Target, the Lrp/AsnC ligand binding domain-containing protein from Methylophilus: MMTCIMLVNAERQQMATVAETLASLAQVTEVYSVSGQYDLVAVIQVTGPEALSALVTHQLAAISGIVRTETMLSLRSYRKQDLDAMFDIGSS

Starting design, an 86-residue minibinder: NPPVAAAPGNNVVLRRYVEDEDEEEYENYVFLIYDAETDEVLAGIPAEEWRKVMEMLEEFGSVTVLIDGRRFEFWLEDGPIYVRRL

Predicted structure:
């Protein structure tokens, strides 16, 4: 299982539709509207690079309003919820 | 494992970690990324993480990786693997 971070620019008038469409994909766990050079950040979970290639080539290419994307492989994640595990929140 | 090389003009160097000293701080890494100007270690890459980088390189020819708040681009070009800091 691999986690990728995708940075997305979308056409101004299609921003919400692009975000909602990305969030509807099975491989996309989170979508954030952000400030800066990119408009959206999508968190992607895939089994491997071939699955990522298929997602990008077929599903993302079919989304109207995406201007450009840049995808990064996330090697490590640091979750604040690991601290909350000490407070017996859903941890067993 | 393909050999690794630094591209001309890059600010970083990727070196295979050689476990021949008491470098306990880095023993879980197979590669280290150094700042080319300061020779400071910016990041280390464990074998499990390097395997993922290699899988992405084999599929796409390049990959951008986020490590310790820094972005690094790895790519294959006629044999060796190159790295640069973005």
């Amino acid at each position: 299982m691999m986690t990728c971070i995708m940075l997305v620019n979308a056409e101004r008038q299609q921003m919400a539709t692009v975000a909602e469409t990305l969030a509807s994909l099975a491989q996309v766990t989170e979508v954030y509207s952000v400030s800066g050079q990119y408009d959206l950040v999508a968190v992607i979970q895939v089994t491997g690079p071939e699955a990522l290639s298929a997602l990008v080539t077929h599903q993302l290419a079919a989304i109207s309003g995406i201007v450009r994307t840049e995808t990064m492989l996330s090697l490590r994640s640091y979750r604040k919820q690991d601290l909350d595990a000490m407070f017996d929140i859903g941890s067993s | 494992n393909p050999p690794v090389a630094a591209a001309p003009g890059n600010n970083v160097v990727l070196r295979r970690y050689v476990e021949d000293e008491d470098e306990e701080e880095y023993e879980n890494y197979v590669f280290l990324i150094y700042d080319a100007e300061t020779d400071e270690v910016l990041a280390g890459i464990p074998a499990e993480e390097w395997r993922k980088v290699m899988e992405m390189l084999e599929e796409f020819g390049s990959v951008t990786v986020l490590i310790d708040g820094r972005r690094f681009e790895f790519w294959l070009e006629d044999g060796p693997i190159y790295v640069r800091r973005l």

The site combined a helical patch of the target (Pro49, Leu52, Ser53), a strand edge (Met72, Leu73) and the following loop (Leu75, Arg76). The binder laid its first helix over the patch and Leu75, and paired its fourth strand with the edge. Nothing was tested at the bench: the structures and all changes in binding are computed predictions.

V65I was expected to be a weaker binder than the starting design, the first baseline. Binder Val65 had rested against target Leu75. The extra carbon may have crowded that spot, but the mutant had no reliable pose to confirm it.

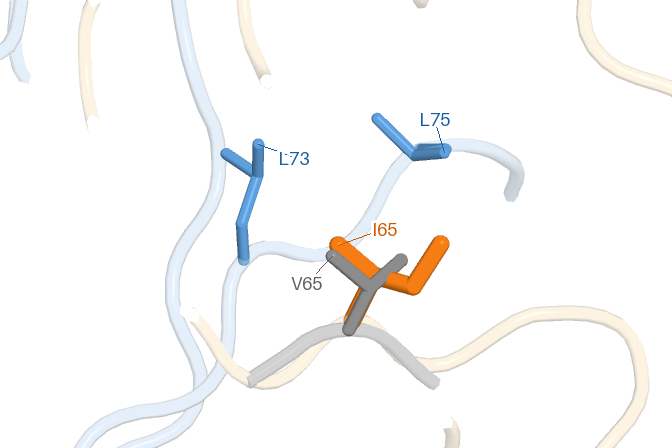
V65I beside target Leu73 and Leu75, with the old side chain gray, the new one orange and target residues blue. Here and below, any dashes link polar atoms that lie close in one sampled model; a bond that most other predictions lack is treated as absent in the text.

K52Q left the expected binding about unchanged. Binder Lys52 had lain against target Met2 and Leu75, and the glutamine's contacts were uncertain. Its charge may have mattered little, and the baseline kept the lysine.

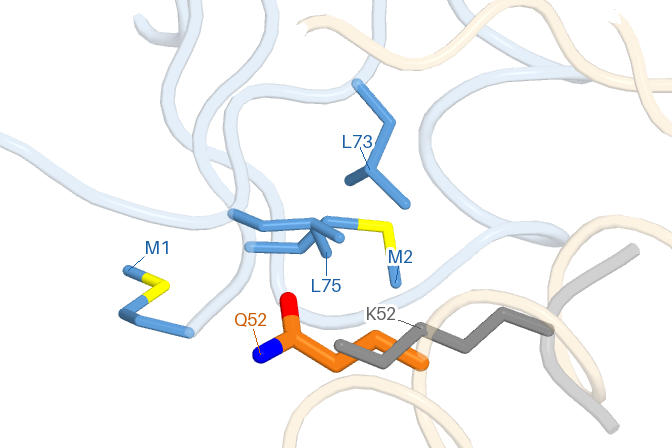
K52Q near target Met1, Met2, Leu73 and Leu75.

With F60S, a weaker binder was predicted. The ring of binder Phe60 had covered target Pro49, Leu52 and Ser53. No dependable pose emerged, but a small, polar serine would probably leave that largely nonpolar patch exposed.

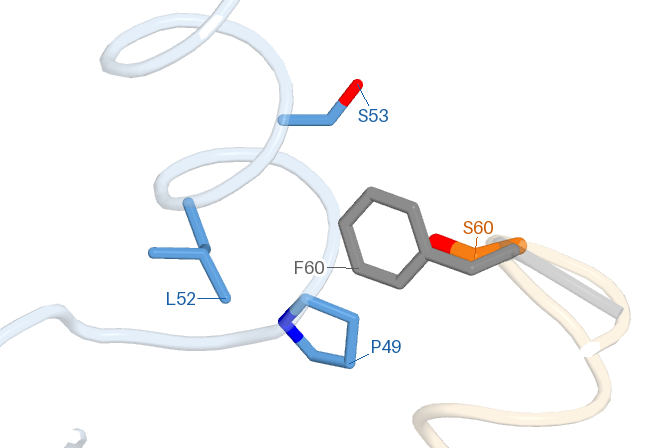
F60S opposite target Pro49, Leu52 and Ser53.

V63I was expected to be a stronger binder and became the baseline. On the binder's fourth strand, Val63 had packed against target Leu73, which isoleucine only grazed. Binder Met56 now reached Leu73, however, so the benefit may have come from rearranged packing nearby.

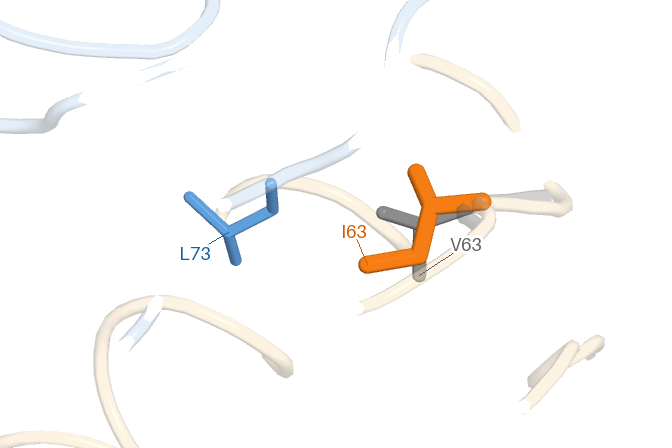
V63I next to target Leu73.

T64P also gave a stronger predicted binder and was carried forward. Like the threonine, binder Pro64 touched target Met72 and made a backbone hydrogen bond with Leu73, which proline can accept through its carbonyl. Binder Val65 gained contact with Leu73. The ring may have held the strand in a shape suited to pairing.

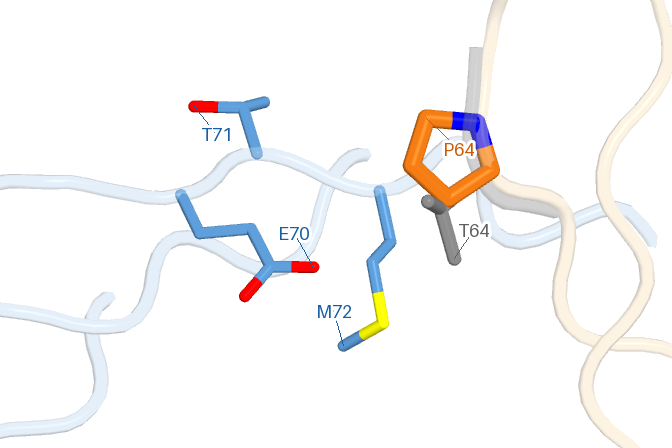
T64P alongside target Glu70, Thr71 and Met72.

F31I was expected to be a far stronger binder and took over as the baseline. Neither residue at this position on the binder's second strand had steady target contact, so the effect was presumably indirect, through the binder's own packing. Target Arg76 lost its salt bridges to binder Glu49 and Asp68 and its hydrogen bond with the Gly44 backbone. Glu49 instead hydrogen-bonded to the Arg76 backbone.

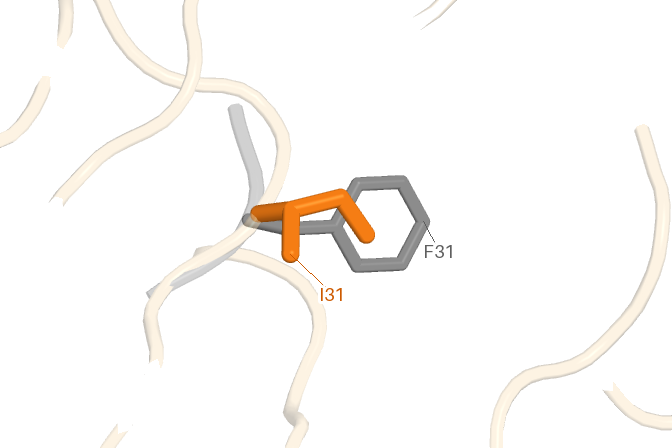
F31I, with the old binder laid onto the new pose and no target residue close enough to draw.

For K52Q/P80A, the prediction was a far weaker binder. Binder Gln52 retained the lysine's contacts with target Met2 and Leu75, while loop position 80 had no steady contact either way. K52Q had been neutral on an earlier baseline, which cast suspicion on losing the proline, but the contacts did not explain the drop.

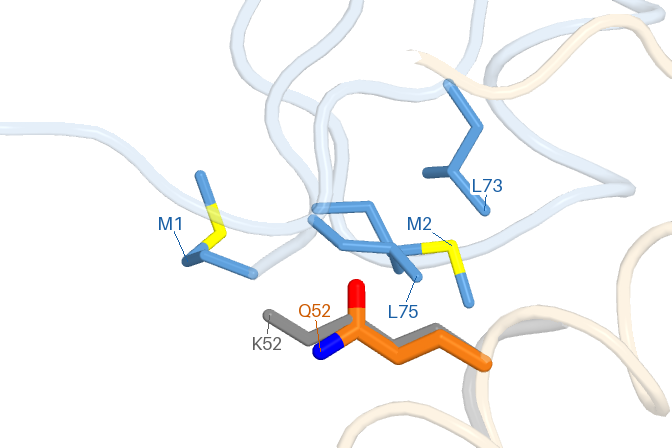
The K52Q edit near target Met1, Met2, Leu73 and Leu75.

E25Q/E55F was likewise expected to bind far more weakly. Binder Glu25, in a loop, had only brushed target Arg79, while helical Glu55 had lain against Met2 and Pro49. A phenyl ring might have been too bulky there, but the pose was unreliable and neither edit was tried alone.

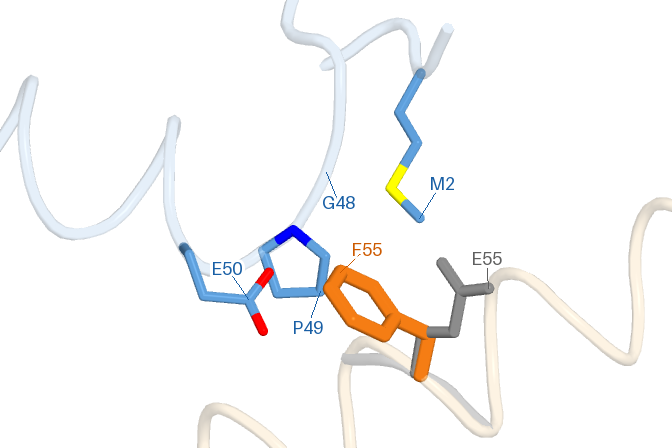
E55F laid onto the earlier design's pose, near target Met2, Gly48, Pro49 and Glu50.

V53D made for a far weaker expected binder. Val53 on the binder's helix had packed against target Leu75. The mutant could not be placed with confidence; burying a carboxylate against leucine would plausibly be costly.

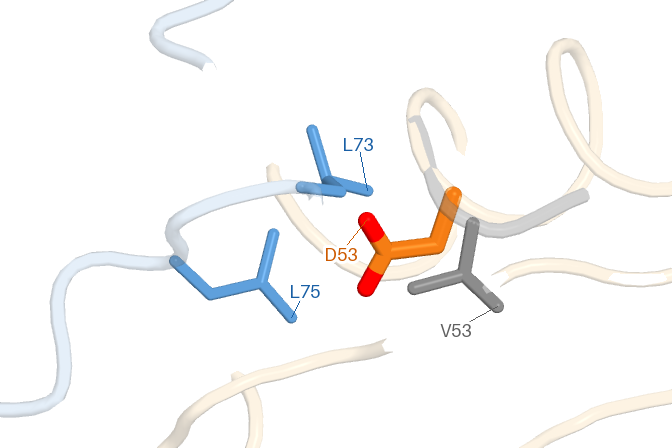
V53D laid onto the earlier design's pose, beside target Leu73 and Leu75.

P46D was predicted to be a weaker binder. Pro46, on the binder's third strand, had sat against target Tyr78, and aspartate made no lasting contact, suggesting that the nonpolar ring was useful. The pose shifted: binder Lys52 left target Leu75, and binder Glu49 traded its bond to the target's Arg76 backbone for the earlier salt bridge.

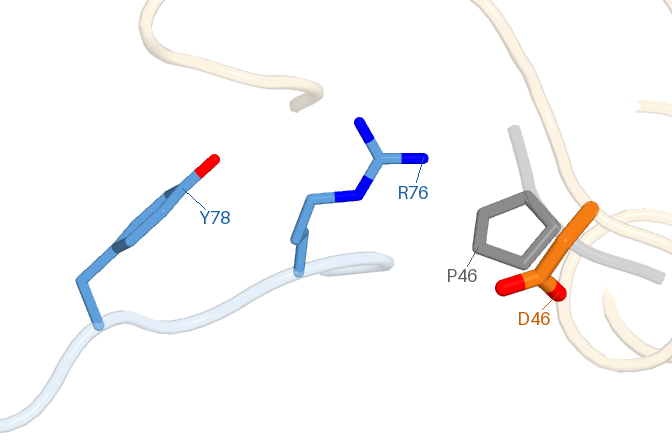
P46D near target Arg76 and Tyr78.

A far weaker binder was expected from L42I/D68W. Binder Leu42 had made no steady target contact, and loop residue Asp68 had only skimmed target Leu75 and Ser77. Either altered strand packing or the bulky tryptophan could have been responsible, and no trustworthy pose was available to decide.

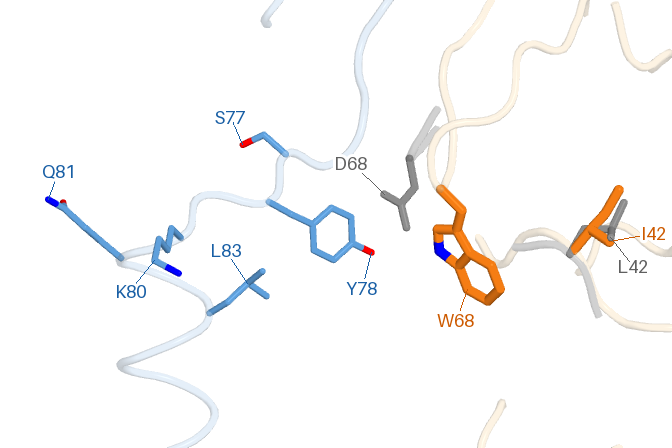
L42I/D68W with target Ser77, Tyr78, Lys80, Gln81 and Leu83.

G44D/D68E was expected to be a weaker binder. Binder Gly44 had lightly touched target Ser77, which aspartate did not, and position 68 exchanged faint contacts with target Leu75 and Ser77 for one with Tyr78. Glycine may have allowed a closer approach, though the edits were not separated.

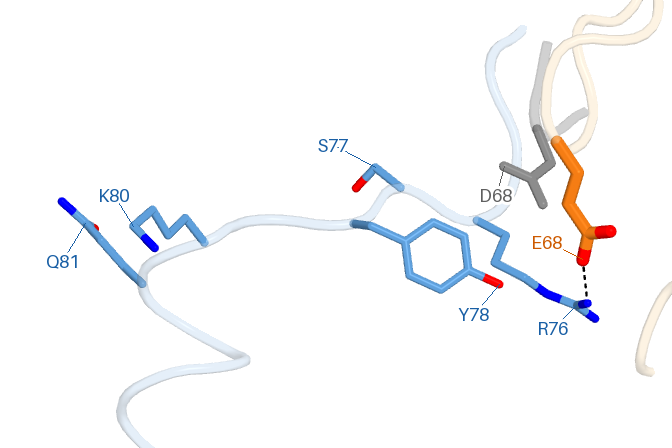
The D68E edit near target Arg76, Ser77, Tyr78, Lys80 and Gln81.

E49H came out as a far weaker binder in the prediction. Binder Glu49 had packed against target Leu75 and hydrogen-bonded to the Arg76 backbone. The shorter, largely neutral histidine probably could not do both, although its placement was uncertain.

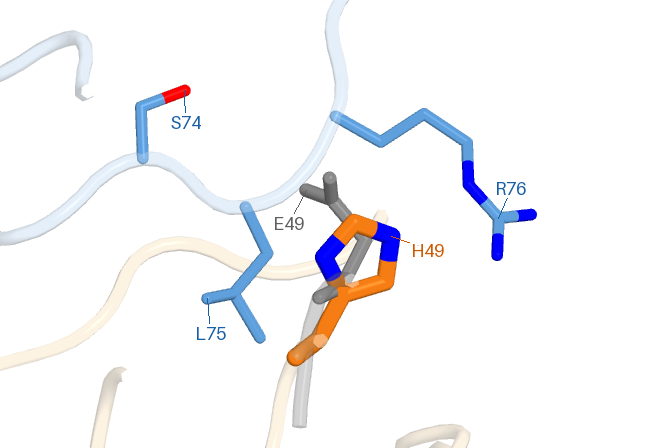
E49H facing target Ser74, Leu75 and Arg76.

With A43R, expected binding was also far weaker. Binder Ala43, on the third strand, had just reached target Leu83, whereas arginine brought a positive charge close to target Arg76. Repulsion and bulk may explain the shifted pose, which broke the hydrogen bonds from binder Glu49 to the Arg76 backbone and from binder Leu66 to the Leu75 backbone.

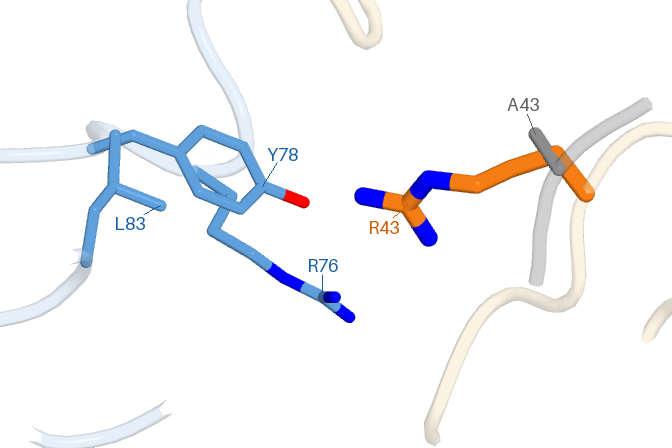
A43R among target Arg76, Tyr78 and Leu83.

E48F was expected to be a far weaker binder, although neither side chain at this helix position touched the target steadily. The pose moved, and binder Glu49 again swapped its bond to the target's Arg76 backbone for a salt bridge. Removing a negative charge from that neighborhood may have contributed.

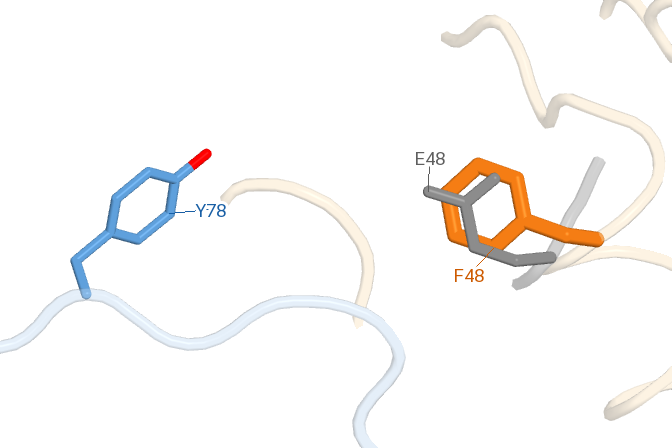
E48F with target Tyr78.

The prediction for E25A/P64T was a far weaker binder. Binder position 25 lost its marginal contact with target Arg79, while Thr64 kept the proline's contacts with target Met72 and Leu73. The pose shifted and binder Glu49 reverted to the salt bridge, but this mutant could not apportion the loss between its edits.

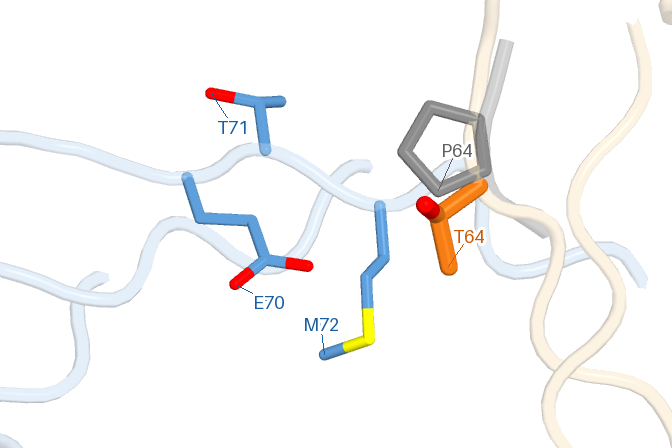
The P64T edit alongside target Glu70, Thr71 and Met72.

E23D/E59Y was expected to be a stronger binder and became the baseline. Binder loop position 23 had no steady target contact in either form. On the helix, Glu59 had touched target Pro49 while sitting near the like charge of Glu50; tyrosine removed that charge and packed against Pro49, Glu50 and Ser53. Target Arg76 also gained packing from binder Pro46 and a salt bridge with binder Glu48. Tyrosine was the likelier cause, though it was not tested alone.

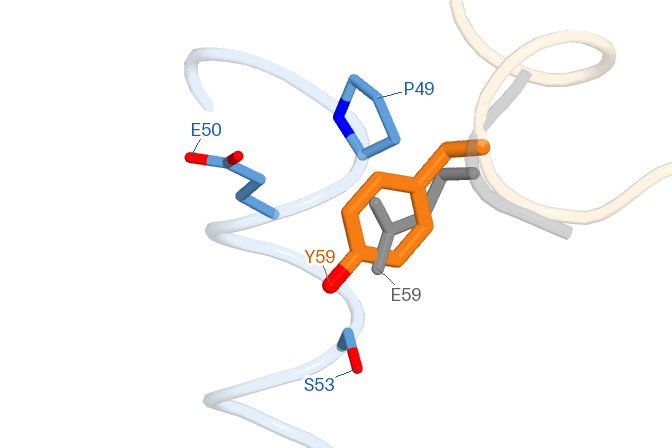
The E59Y edit opposite target Pro49, Glu50 and Ser53.

P64T on its own gave a far weaker expected binder. Local contacts with target Met72 and Leu73 survived, but farther away binder Tyr17, Val30 and Gly44 lost their contacts with target Phe87, Tyr78 and Ser77, respectively. New bonds from binder Asp68 to target Arg76 and Tyr78 did not compensate. This supported the idea that proline helped by shaping the backbone.

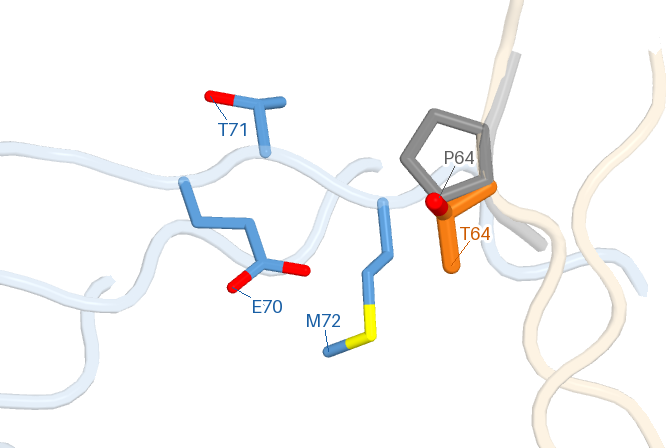
P64T beside target Glu70, Thr71 and Met72.

The best design carried E23D/F31I/E59Y/V63I/T64P and was expected to be a far stronger binder than the start, with a confidently modelled interface.

Final design: NPPVAAAPGNNVVLRRYVEDEDDEEYENYVILIYDAETDEVLAGIPAEEWRKVMEMLEYFGSIPVLIDGRRFEFWLEDGPIYVRRL

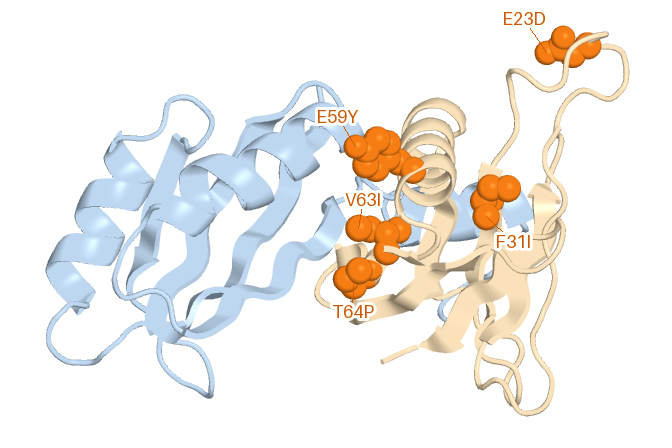
The final complex, target pale blue and binder pale orange, with side chains that differ from the start as orange spheres.

The predictions favored a binder that paired its backbone with target Leu73 and Leu75, with proline at binder position 64. Around those leucines they favored nonpolar side chains: Val53, Met56, Ile63 and Val65. The target's patch at Pro49, Leu52 and Ser53 suited aromatic cover from binder Phe60 and probably Tyr59. Along the target's Arg76 to Tyr78 loop, the preferred binder residues were Pro46, a small residue at 43 and probably 44, and glutamates at 48 and 49, the latter bonded to the Arg76 backbone. Binder Ile31 mattered greatly without touching the target.

The predictions argued against an acid facing target Leu75, a positive charge beside Arg76, a small polar residue over the helical patch, and extra bulk at binder position 65. An added salt bridge to target Arg76 was not enough, since several mutants gained one and were still expected to be weaker binders.